Antibody variants against methionine–tRNA ligase

The surface this antibody Fv covers is a patch of strands and loops, with a pair of neighbouring lysines, several methionines and a loop that offers its backbone for hydrogen bonding. It belongs to methionine–tRNA ligase from the Patescibacteria group, and the sequence shown may be a single domain of the enzyme. Nothing here is measured in a laboratory: structures and outcomes alike are computer predictions.

Target: MSDTITFADFKKLDFRVGKIIKAENIEDAESLMRLKVDFGELGKRTILSGIKKWYQPKDLKGKNFVFVVNLEPKKMMGEESQGMILAAEDESSENCVLLAPESDIAPGTRVH

Starting design: VH: EVTLKESGPALVKPTQTLTLTCTFSGFKLNHFIIDIGWIRQPPGKALEWLANIYGFNDKAYNPSLKNRLTISKDTSKNQVVLTMTNMDPVDTATYYCARSGGWMTDVWGQGTMVTVSS VL: DIQMTQSPSSLSASVGDRVTITCLASEDINGWLAWYQQKPGKAPKLLIYAADKLHSGVPSRFSGSGSGTDYTLTISSLQPEDFATYYCQQDNSAHWTFGGGTKVEIK

Predicted starting complex, target first:
């Protein structure tokens, strides 16, 4: 059960469409994958995600997904992440699916 | 309120395996971004990092202790468990668990003193 | 692994003094440095993260600075509750390392 937030609080989040231009495994990581993501005018970023259980690098390259881009950078296993890919994961963790735009749209497009 | 609490034996004999449990409240381990680490401090000495477990279940270990350490989580009990094999008197220390990560390194347990002696 | 050399190991100061503690990394840690305060019998408390960012609830007399290999914690006007041991810590690599600590004592 989560607390109610104001619309002003919701507007603090900056969600964008990003295109994965490269995905690769991280040495010695069981779950963590490195994504190079194109956000159009915002530039390119490195974003880390623990999705190896459900995805391979080849499944992601060239595709658009939804990201939050205004998180503080975080170090994970010595790698820096400049955002977070959005995913839906069930309680069993048997299913984890990435969120993507329904159809093609320019990288960097705002999500409301 | 977020809290962490370490539990385990206060006294361990040389060569035995130490098992420590970090129990937390005010948040759940199944959060993707929540990381937990273990740090120890011998009496009167500096802090020494032992291991991390990430929300995505990857792990990192202090390389000088790698062969002796295992970290795991039990999401049903809201716990992280550290085991350390082949204990020696030099391992006498206060052991802390902490919520870690680039933006979540701000909560430490009270610590638990573990003495290793015959 | 990255070695963290903290200096001084101890210092004596009076209430109201400006205190400066330094931490040198054996290699560039790109600002991935935290400062902790620890009082006797207590767990460490986060003061500064990402080299210069003040943790929520920490008094503004604490500040951090530095880049590359050289980092500094400053207490602009020492208060009675600031007498403690201070540690730096890097998380640039997957293998965290702490400095040896600086004990700040009443003069």
């Amino acid at each position: 059960m989560s607390d109610t937030i104001t619309f002003a609080d919701f507007k603090k989040l900056d969600f964008r469409v990003g295109k994965i231009i490269k995905a690769e495994n991280i040495e010695d990581a069981e779950s963590l994958m490195r994504l190079k993501v194109d956000f159009g005018e915002l530039g390119k970023r490195t974003i880390l995600s623990g999705i190896k259980k459900w995805y391979q690098p080849k499944d992601l390259k060239g595709k658009n997904f939804v990201f939050v881009v205004n998180l503080e950078p975080k170090k994970m296993m010595g790698e820096e992440s400049q955002g977070m890919i959005l995913a839906a994961e069930d309680e069993s963790s048997e299913n984890c699916v990435l969120l993507a735009p329904e159809s093609d749209i320019a990288p960097g497009t705002r999500v409301h | 309120e977020v809290t962490l609490k370490e539990s385990g034996p206060a006294l361990v004999k040389p060569t035995q395996t130490l098992t420590l449990t970090c129990t937390f409240s005010g948040f759940k381990l199944n959060h993707f971004i929540i990381d937990i680490g273990w740090i120890r401090q011998p009496p009167g000495k500096a802090l020494e990092w032992l291991a991390n477990i990430y929300g995505f279940n990857d792990k990192a270990y202090n390389p000088s202790l790698k062969n002796r350490l295992t970290i795991s989580k039990d999401t049903s009990k809201n716990q992280v468990v550290l085991t350390m094999t082949n204990m020696d008197p030099v391992d006498t220390a206060t052991y802390y668990c902490a919520r870690s990560g680039g933006w979540m390194t701000d909560v430490w347990g009270q610590g638990t003193m573990v003495t290793v002696s015959s | 692994d990255i070695q963290m050399t903290q200096s001084p190991s101890s210092l004596s100061a009076s209430v109201g003094d400006r205190v400066t503690i330094t931490c040198l990394a054996s290699e560039d840690i790109n600002g991935w440095l935290a400062w902790y305060q620890q009082k006797p019998g207590k767990a460490p408390k986060l003061l500064i993260y990402a080299a210069d960012k003040l943790h929520s609830g920490v008094p503004s007399r604490f500040s951090g600075s530095g880049s590359g290999t050289d980092y500094t914690l400053t207490i602009s006007s020492l208060q009675p509750e600031d007498f403690a041991t201070y540690y730096c810590q890097q998380d640039n690599s997957a293998h965290w390392t702490f400095g040896g600590g600086t004990k700040v004592e009443i003069k």

Binder residues carry the prefix H: for the heavy chain or L: for the light chain, and residues without a prefix belong to the target. Numbering runs sequentially along each chain and follows no antibody scheme. Each round is built on and compared with the current lead, the best design so far, which at first is the starting design.

Round 1. Problem: What happens with tryptophan in place of H:Gly102, in CDR-H3? Solution: The variant is predicted to bind far more weakly and is set aside. The glycine only brushes Lys74 and Lys75, and with tryptophan the complex cannot be modelled reliably. There is probably no room for a large ring so close to these lysines.

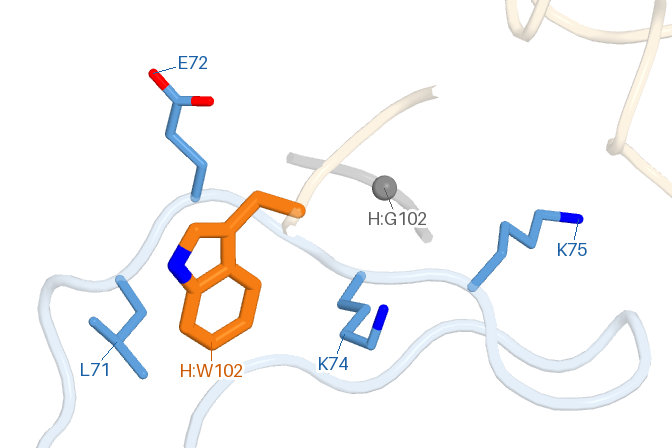
Tryptophan in place of H:Gly102 near Lys74 and Lys75, with the old residue gray, the new one orange and the target's residues blue. Throughout, dashed lines are the polar contacts of just the one model drawn; the text counts only contacts that most of the models share.

Round 2. Problem: How does the design fare with phenylalanine in place of H:Asp58, in CDR-H2? Solution: Predicted binding is far weaker, so aspartate stays. It hydrogen-bonds to the backbone of Glu30, Ser31 and Leu32 and rests against Ala29 and Met77. The variant has no dependable placement on the target, plausibly because a bulky nonpolar ring cannot supply those bonds.

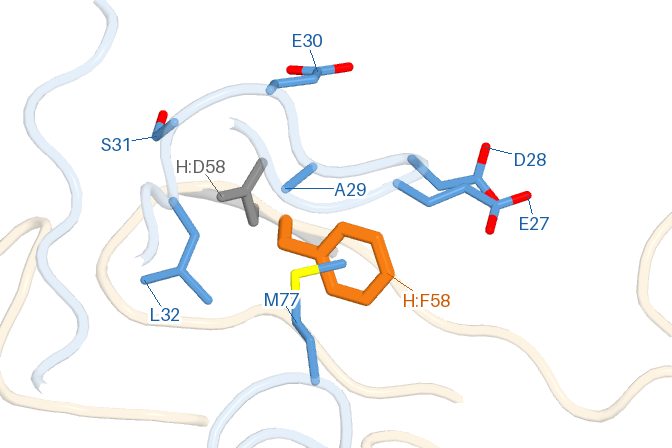
Phenylalanine in place of H:Asp58, laid onto the earlier design's pose beside Glu30, Ser31, Leu32 and Met77.

Round 3. Problem: What about histidine in place of H:Phe56, in the same loop? Solution: Predicted binding is about the same, and the current lead stands. Histidine keeps the backbone hydrogen bond to Ser31 and the contacts with Leu32 and Gly50, but no longer lies snugly against Ser31 or Met76. H:Trp103 also loses Leu71 and Lys74, apparently at little cost.

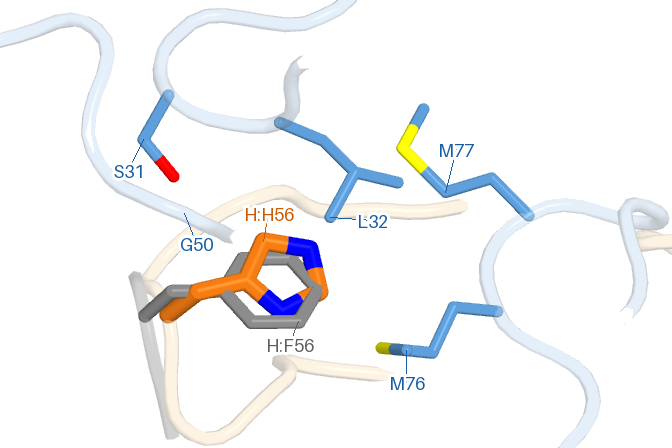
Histidine in place of H:Phe56, with Ser31, Leu32, Gly50 and Met76.

Round 4. Problem: What does tyrosine do in place of L:Asp91, in CDR-L3? Solution: This design is predicted to bind more tightly and becomes the current lead. Aspartate hardly reaches Lys75, whereas tyrosine lies against it. A ring along the lysine's hydrocarbon stem may be worth more than a poorly placed opposite charge. Elsewhere, H:Phe32 gains contact with Cys96 and H:Ile33 leaves Met84.

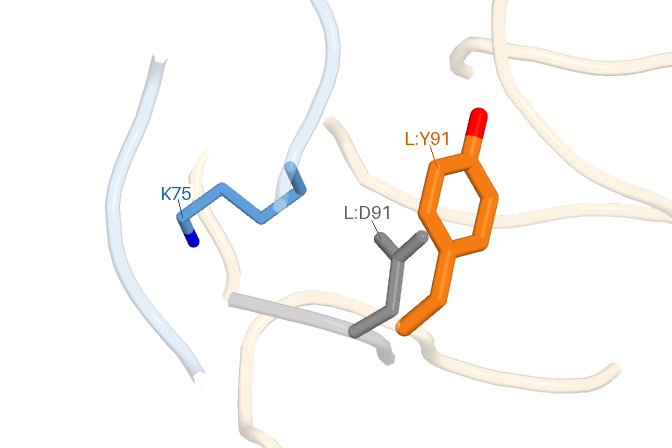
Tyrosine in place of L:Asp91, beside Lys75.

Round 5. Problem: What follows from tyrosine in place of H:Trp103, in CDR-H3? Solution: Little changes in predicted binding, and the substitution is not kept. Tryptophan's contacts with Leu71, Glu72 and Lys74 give way to a hydrogen bond from tyrosine to Glu72, while H:His31 loses its hold on Ser93. The new polar bond may roughly offset these losses.

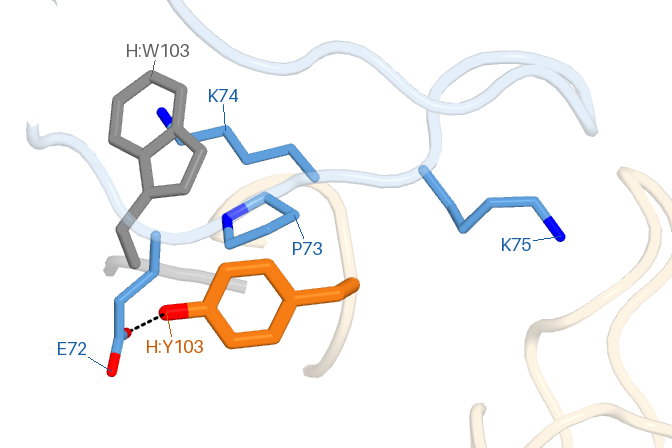
Tyrosine in place of H:Trp103 near Glu72 and Lys74, with the old binder laid onto the new pose.

Round 6. Problem: How does leucine serve in place of H:Phe56? Solution: It is predicted to bind about equally well, leaving the current lead in place. Phenylalanine meets Leu32, Gly50 and Met76 and makes a backbone hydrogen bond to Ser31, while leucine merely grazes Ser31 and Trp54. H:His31 loses Ser93, but neighbours may compensate: H:Asn57 gains a hydrogen bond to Glu30, and H:Asp58 settles against Leu32.

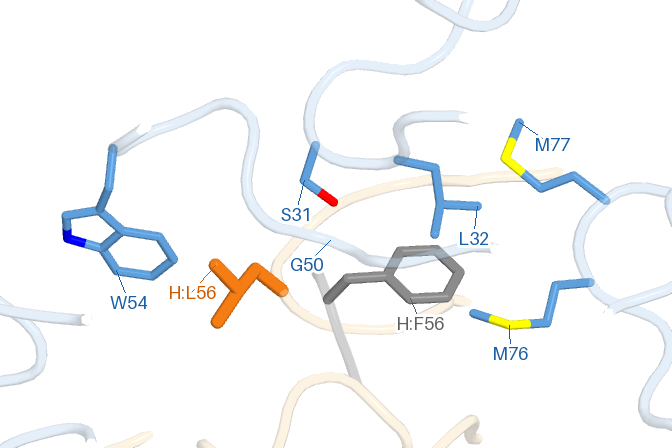
Leucine in place of H:Phe56, with Ser31, Leu32, Gly50 and Trp54.

Round 7. Problem: What comes of valine in place of the framework residue L:Tyr49, together with aspartate in place of L:Tyr91? Solution: The pair is predicted to bind more weakly and is dropped. Valine loses the tyrosine's hydrogen bond and close contact with Glu72, and aspartate scarcely meets Lys75. Heavy-chain contacts with Ala87, Glu89 and Cys96 also disappear. Undoing round 4 could explain a decline by itself, so the valine's share is unknown.

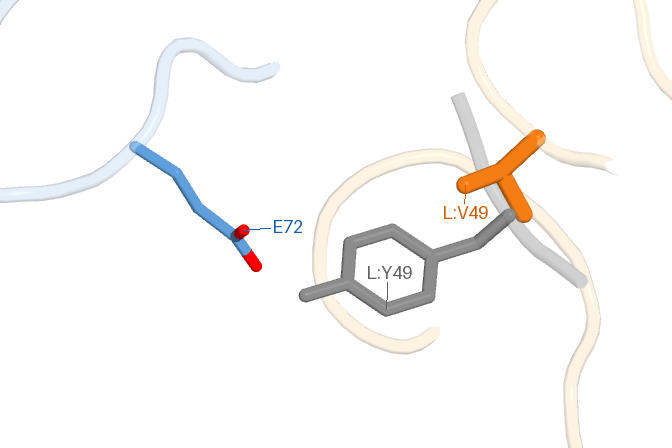
Valine in place of L:Tyr49, beside Glu72.

Round 8. Problem: What is the effect of lysine in place of H:Asp58? Solution: Binding is predicted to be far weaker, and aspartate remains. In the current lead it hydrogen-bonds to Ser31 and the backbone from Glu30 to Leu32, whereas lysine yields no trustworthy complex. Taken with the phenylalanine result, this suggests that the loop needs a small hydrogen-bond acceptor.

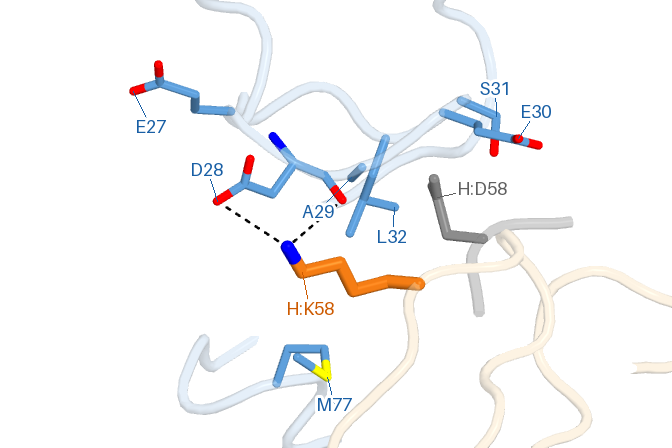
Lysine in place of H:Asp58, with Ala29, Glu30, Ser31, Leu32 and Met77.

Round 9. Problem: What if we put tyrosine in place of L:Lys53, in CDR-L2, and histidine in place of L:Ala94, in CDR-L3? Solution: The variant is predicted to bind far more weakly, so neither is kept. The lysine only skims Glu72, and the alanine sits against Met77. Histidine might crowd that methionine, but the new arrangement is uncertain and neither substitution is tested alone.

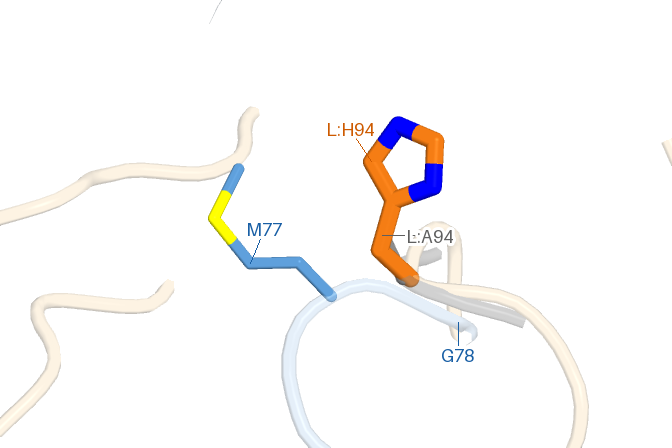
Histidine in place of L:Ala94, near Met77 and Gly78.

Round 10. Problem: Does aspartate in place of L:Asn92, in CDR-L3, alter binding? Solution: The prediction is essentially level, and asparagine stays. The backbone hydrogen bond to Lys75 persists, and the side-chain hydrogen bond becomes a salt bridge. Any benefit may be cancelled by the cost of stripping water from a charge, or by the loss of heavy-chain contacts with Ala87, Glu89 and Ser93.

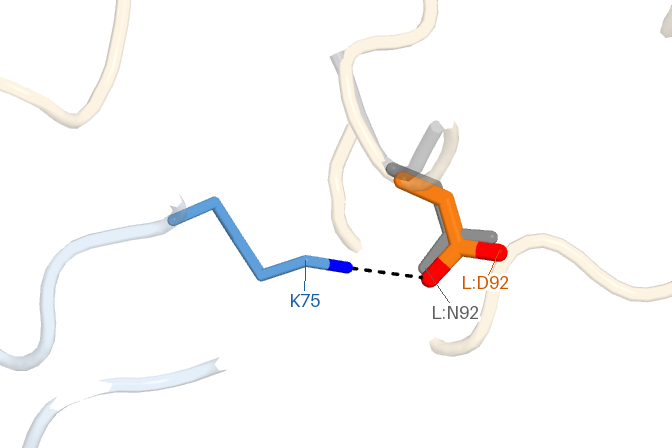
Aspartate in place of L:Asn92, beside Lys75.

Round 11. Problem: What does methionine bring in place of H:Phe56? Solution: Predicted binding hardly moves, so the current lead is unchanged. Methionine leans on Trp54, giving up phenylalanine's contacts with Ser31, Leu32, Gly50 and Met76. Meanwhile H:Lys28 forms a salt bridge with Glu91, H:Ile33 meets Met84 and H:Asn57 hydrogen-bonds to Glu30. The interface seems able to trade one set of contacts for another.

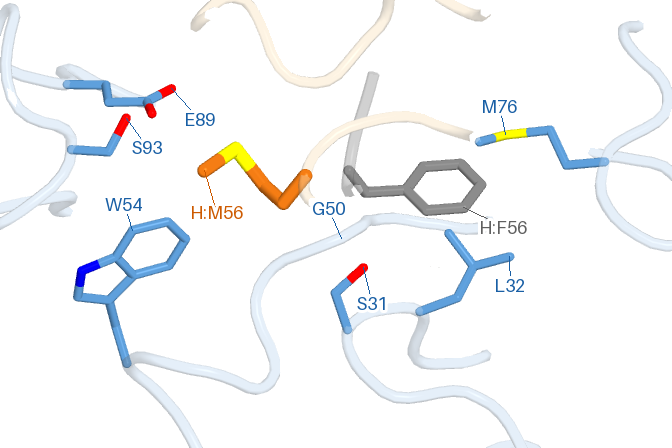
Methionine in place of H:Phe56, with Ser31, Leu32, Gly50, Trp54 and Met76.

Round 12. Problem: What happens with phenylalanine in place of both L:Trp32, in CDR-L1, and L:Ala94? Solution: Far weaker binding is predicted, and the pair is discarded. The tryptophan spans Pro73, Lys74, Lys75 and Glu80, and the alanine touches Met77, but the variant cannot be positioned with confidence. Either change could be responsible, although this round and round 9 share a larger residue at L:Ala94, which hints at limited space.

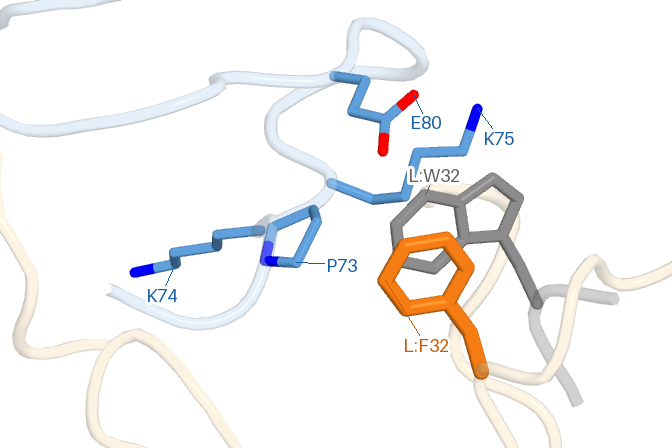
Phenylalanine in place of L:Trp32, with Pro73, Lys74, Lys75 and Glu80.

Round 13. Problem: How does the design respond to aspartate in place of H:Ser100 and threonine in place of H:Trp103, both in CDR-H3? Solution: It is predicted to bind more tightly and takes over as the current lead. Serine has no lasting target contact, while aspartate just reaches Lys74. Threonine only grazes Glu72, where tryptophan covers Leu71, Glu72 and Lys74. H:Phe56 closes on Ser31, and heavy-chain contacts with Ala87, Glu89 and Cys96 are lost. These contacts do not readily explain the gain. Added negative charge near Lys74 or reduced bulk may help, but neither is isolated.

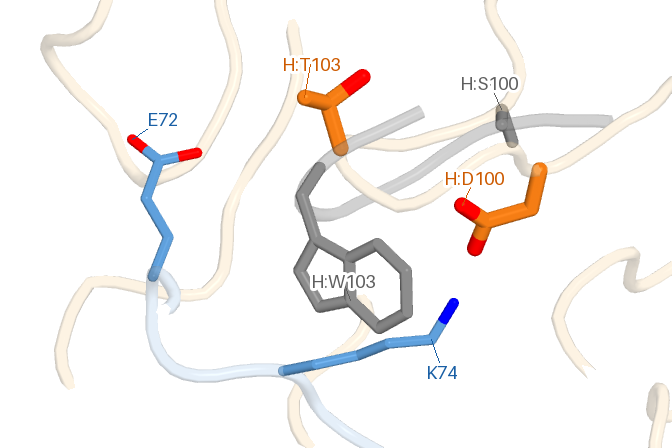
Aspartate in place of H:Ser100 and threonine in place of H:Trp103 near Glu72 and Lys74, with the old binder laid onto the new pose.

Round 14. Problem: What results from alanine in place of H:Asp35, in CDR-H1? Solution: The design is predicted to bind far more tightly, making it the current lead. The aspartate's salt bridge with Lys74 disappears, and alanine makes no persistent contact, but H:Asp100 now pairs with that lysine. H:Phe32 gains Leu32 and Leu48, and H:His31 gains Met84. In exchange, H:Tyr54 loses its hydrogen bond to the Met77 backbone, and H:Phe56 loses both its backbone bond to Ser31 and its contact with Leu32. Perhaps the two aspartates compete for one lysine, and removing one lets the heavy chain settle better.

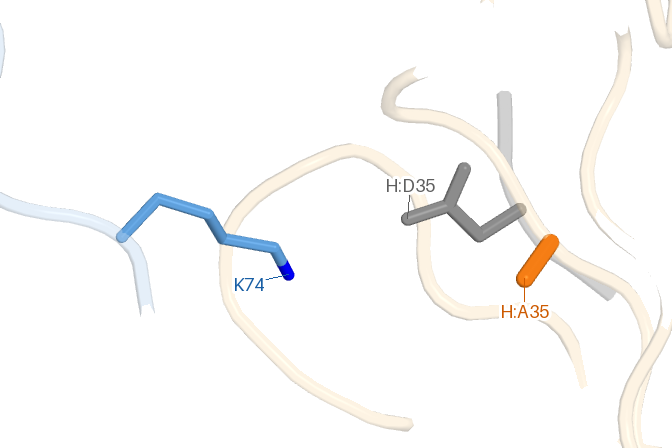
Alanine in place of H:Asp35, near Lys74.

Round 15. Problem: In this setting, what does leucine do in place of H:Phe56? Solution: Predicted binding is much the same, and phenylalanine is retained. Leucine stays against Ser31 and Gly50 but lacks the ring's contacts with Trp54 and Glu89, which therefore seem to contribute little.

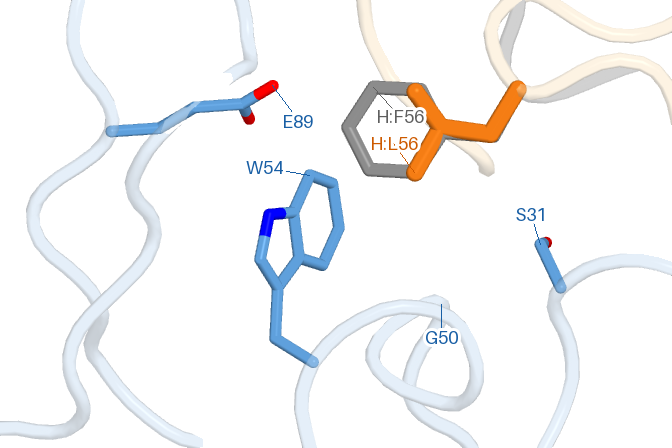
Leucine in place of H:Phe56, with Ser31, Gly50, Trp54 and Glu89.

Round 16. Problem: What about alanine in place of L:Trp32? Solution: This variant is predicted to bind more weakly, so tryptophan stays. Alanine keeps none of the ring's contacts with Pro73, Lys74, Lys75 and Glu80. Backbone hydrogen bonds from H:Thr103 to Lys74 and from L:Asn92 to Lys75 vanish too, suggesting that the broad ring steadies this stretch for its neighbours.

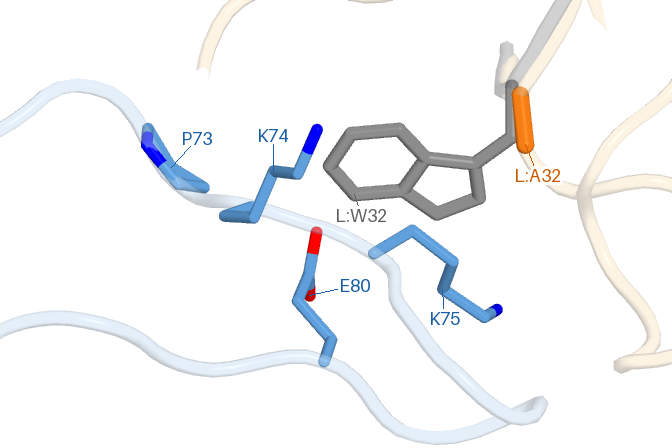
Alanine in place of L:Trp32, with Pro73, Lys74, Lys75 and Glu80.

Round 17. Problem: What follows from asparagine in place of H:Phe56 along with tyrosine in place of L:Asn92? Solution: Predicted binding is far weaker, and the current lead stands. The phenylalanine meets Ser31, Gly50, Trp54 and Glu89, and L:Asn92 hydrogen-bonds to Lys75, while the variant gives no reliable complex. Earlier tolerance at H:Phe56 casts suspicion on the bulky tyrosine, though the two effects cannot be separated.

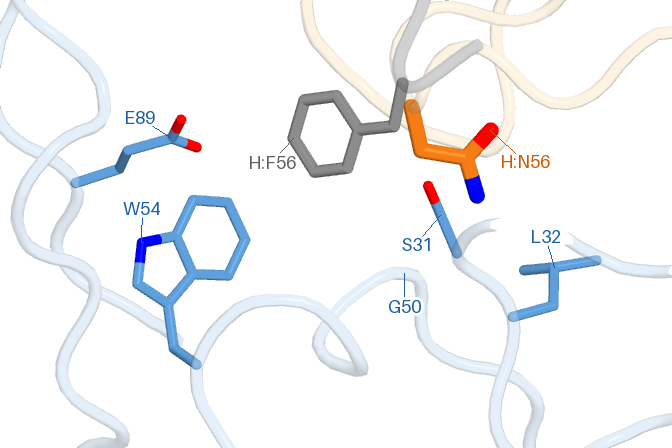
Asparagine in place of H:Phe56, with Ser31, Gly50, Trp54 and Glu89.

The best design overall is the one from round 14, which has a confidently modelled interface and is predicted to bind far more tightly than the start. It carries tyrosine in place of L:Asp91, aspartate in place of H:Ser100, threonine in place of H:Trp103 and alanine in place of H:Asp35.

Final design: VH: EVTLKESGPALVKPTQTLTLTCTFSGFKLNHFIIAIGWIRQPPGKALEWLANIYGFNDKAYNPSLKNRLTISKDTSKNQVVLTMTNMDPVDTATYYCARDGGTMTDVWGQGTMVTVSS VL: DIQMTQSPSSLSASVGDRVTITCLASEDINGWLAWYQQKPGKAPKLLIYAADKLHSGVPSRFSGSGSGTDYTLTISSLQPEDFATYYCQQYNSAHWTFGGGTKVEIK

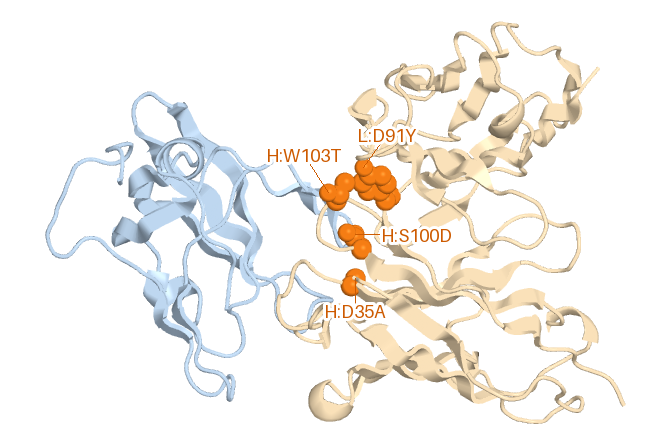
The whole final complex, with the target pale blue, the binder pale orange and the side chains that differ from the start as orange spheres.

What, then, does this target want from a binder? The predictions favor a small hydrogen-bond acceptor, H:Asp58, facing the backbone around Glu30 and Ser31. At Lys74 they favor one well-placed acid, H:Asp100, supported by backbone hydrogen bonds from H:Gly102 and H:Thr103. The small, neutral H:Ala35 suits this arrangement, though it is tested only with H:Asp100 and H:Thr103 present. Around Lys75 they favor the aromatic faces of L:Trp32 and L:Tyr91, with a compact polar partner at L:Asn92, where aspartate does about as well.

In the final model, H:Phe32 and H:Tyr54 cover nonpolar surface that includes Leu32, Leu48, Met76 and Met77, and L:Tyr49 hydrogen-bonds to Glu72, although no round isolates their value. H:Phe56 is permissive, accepting histidine, leucine or methionine with little predicted change.

The predictions argue against a bulky or positive residue at H:Asp58, a large side chain at H:Gly102 and removal of the ring at L:Trp32. Less certainly, because the evidence comes from paired substitutions, they also argue against rings at L:Ala94 and L:Asn92.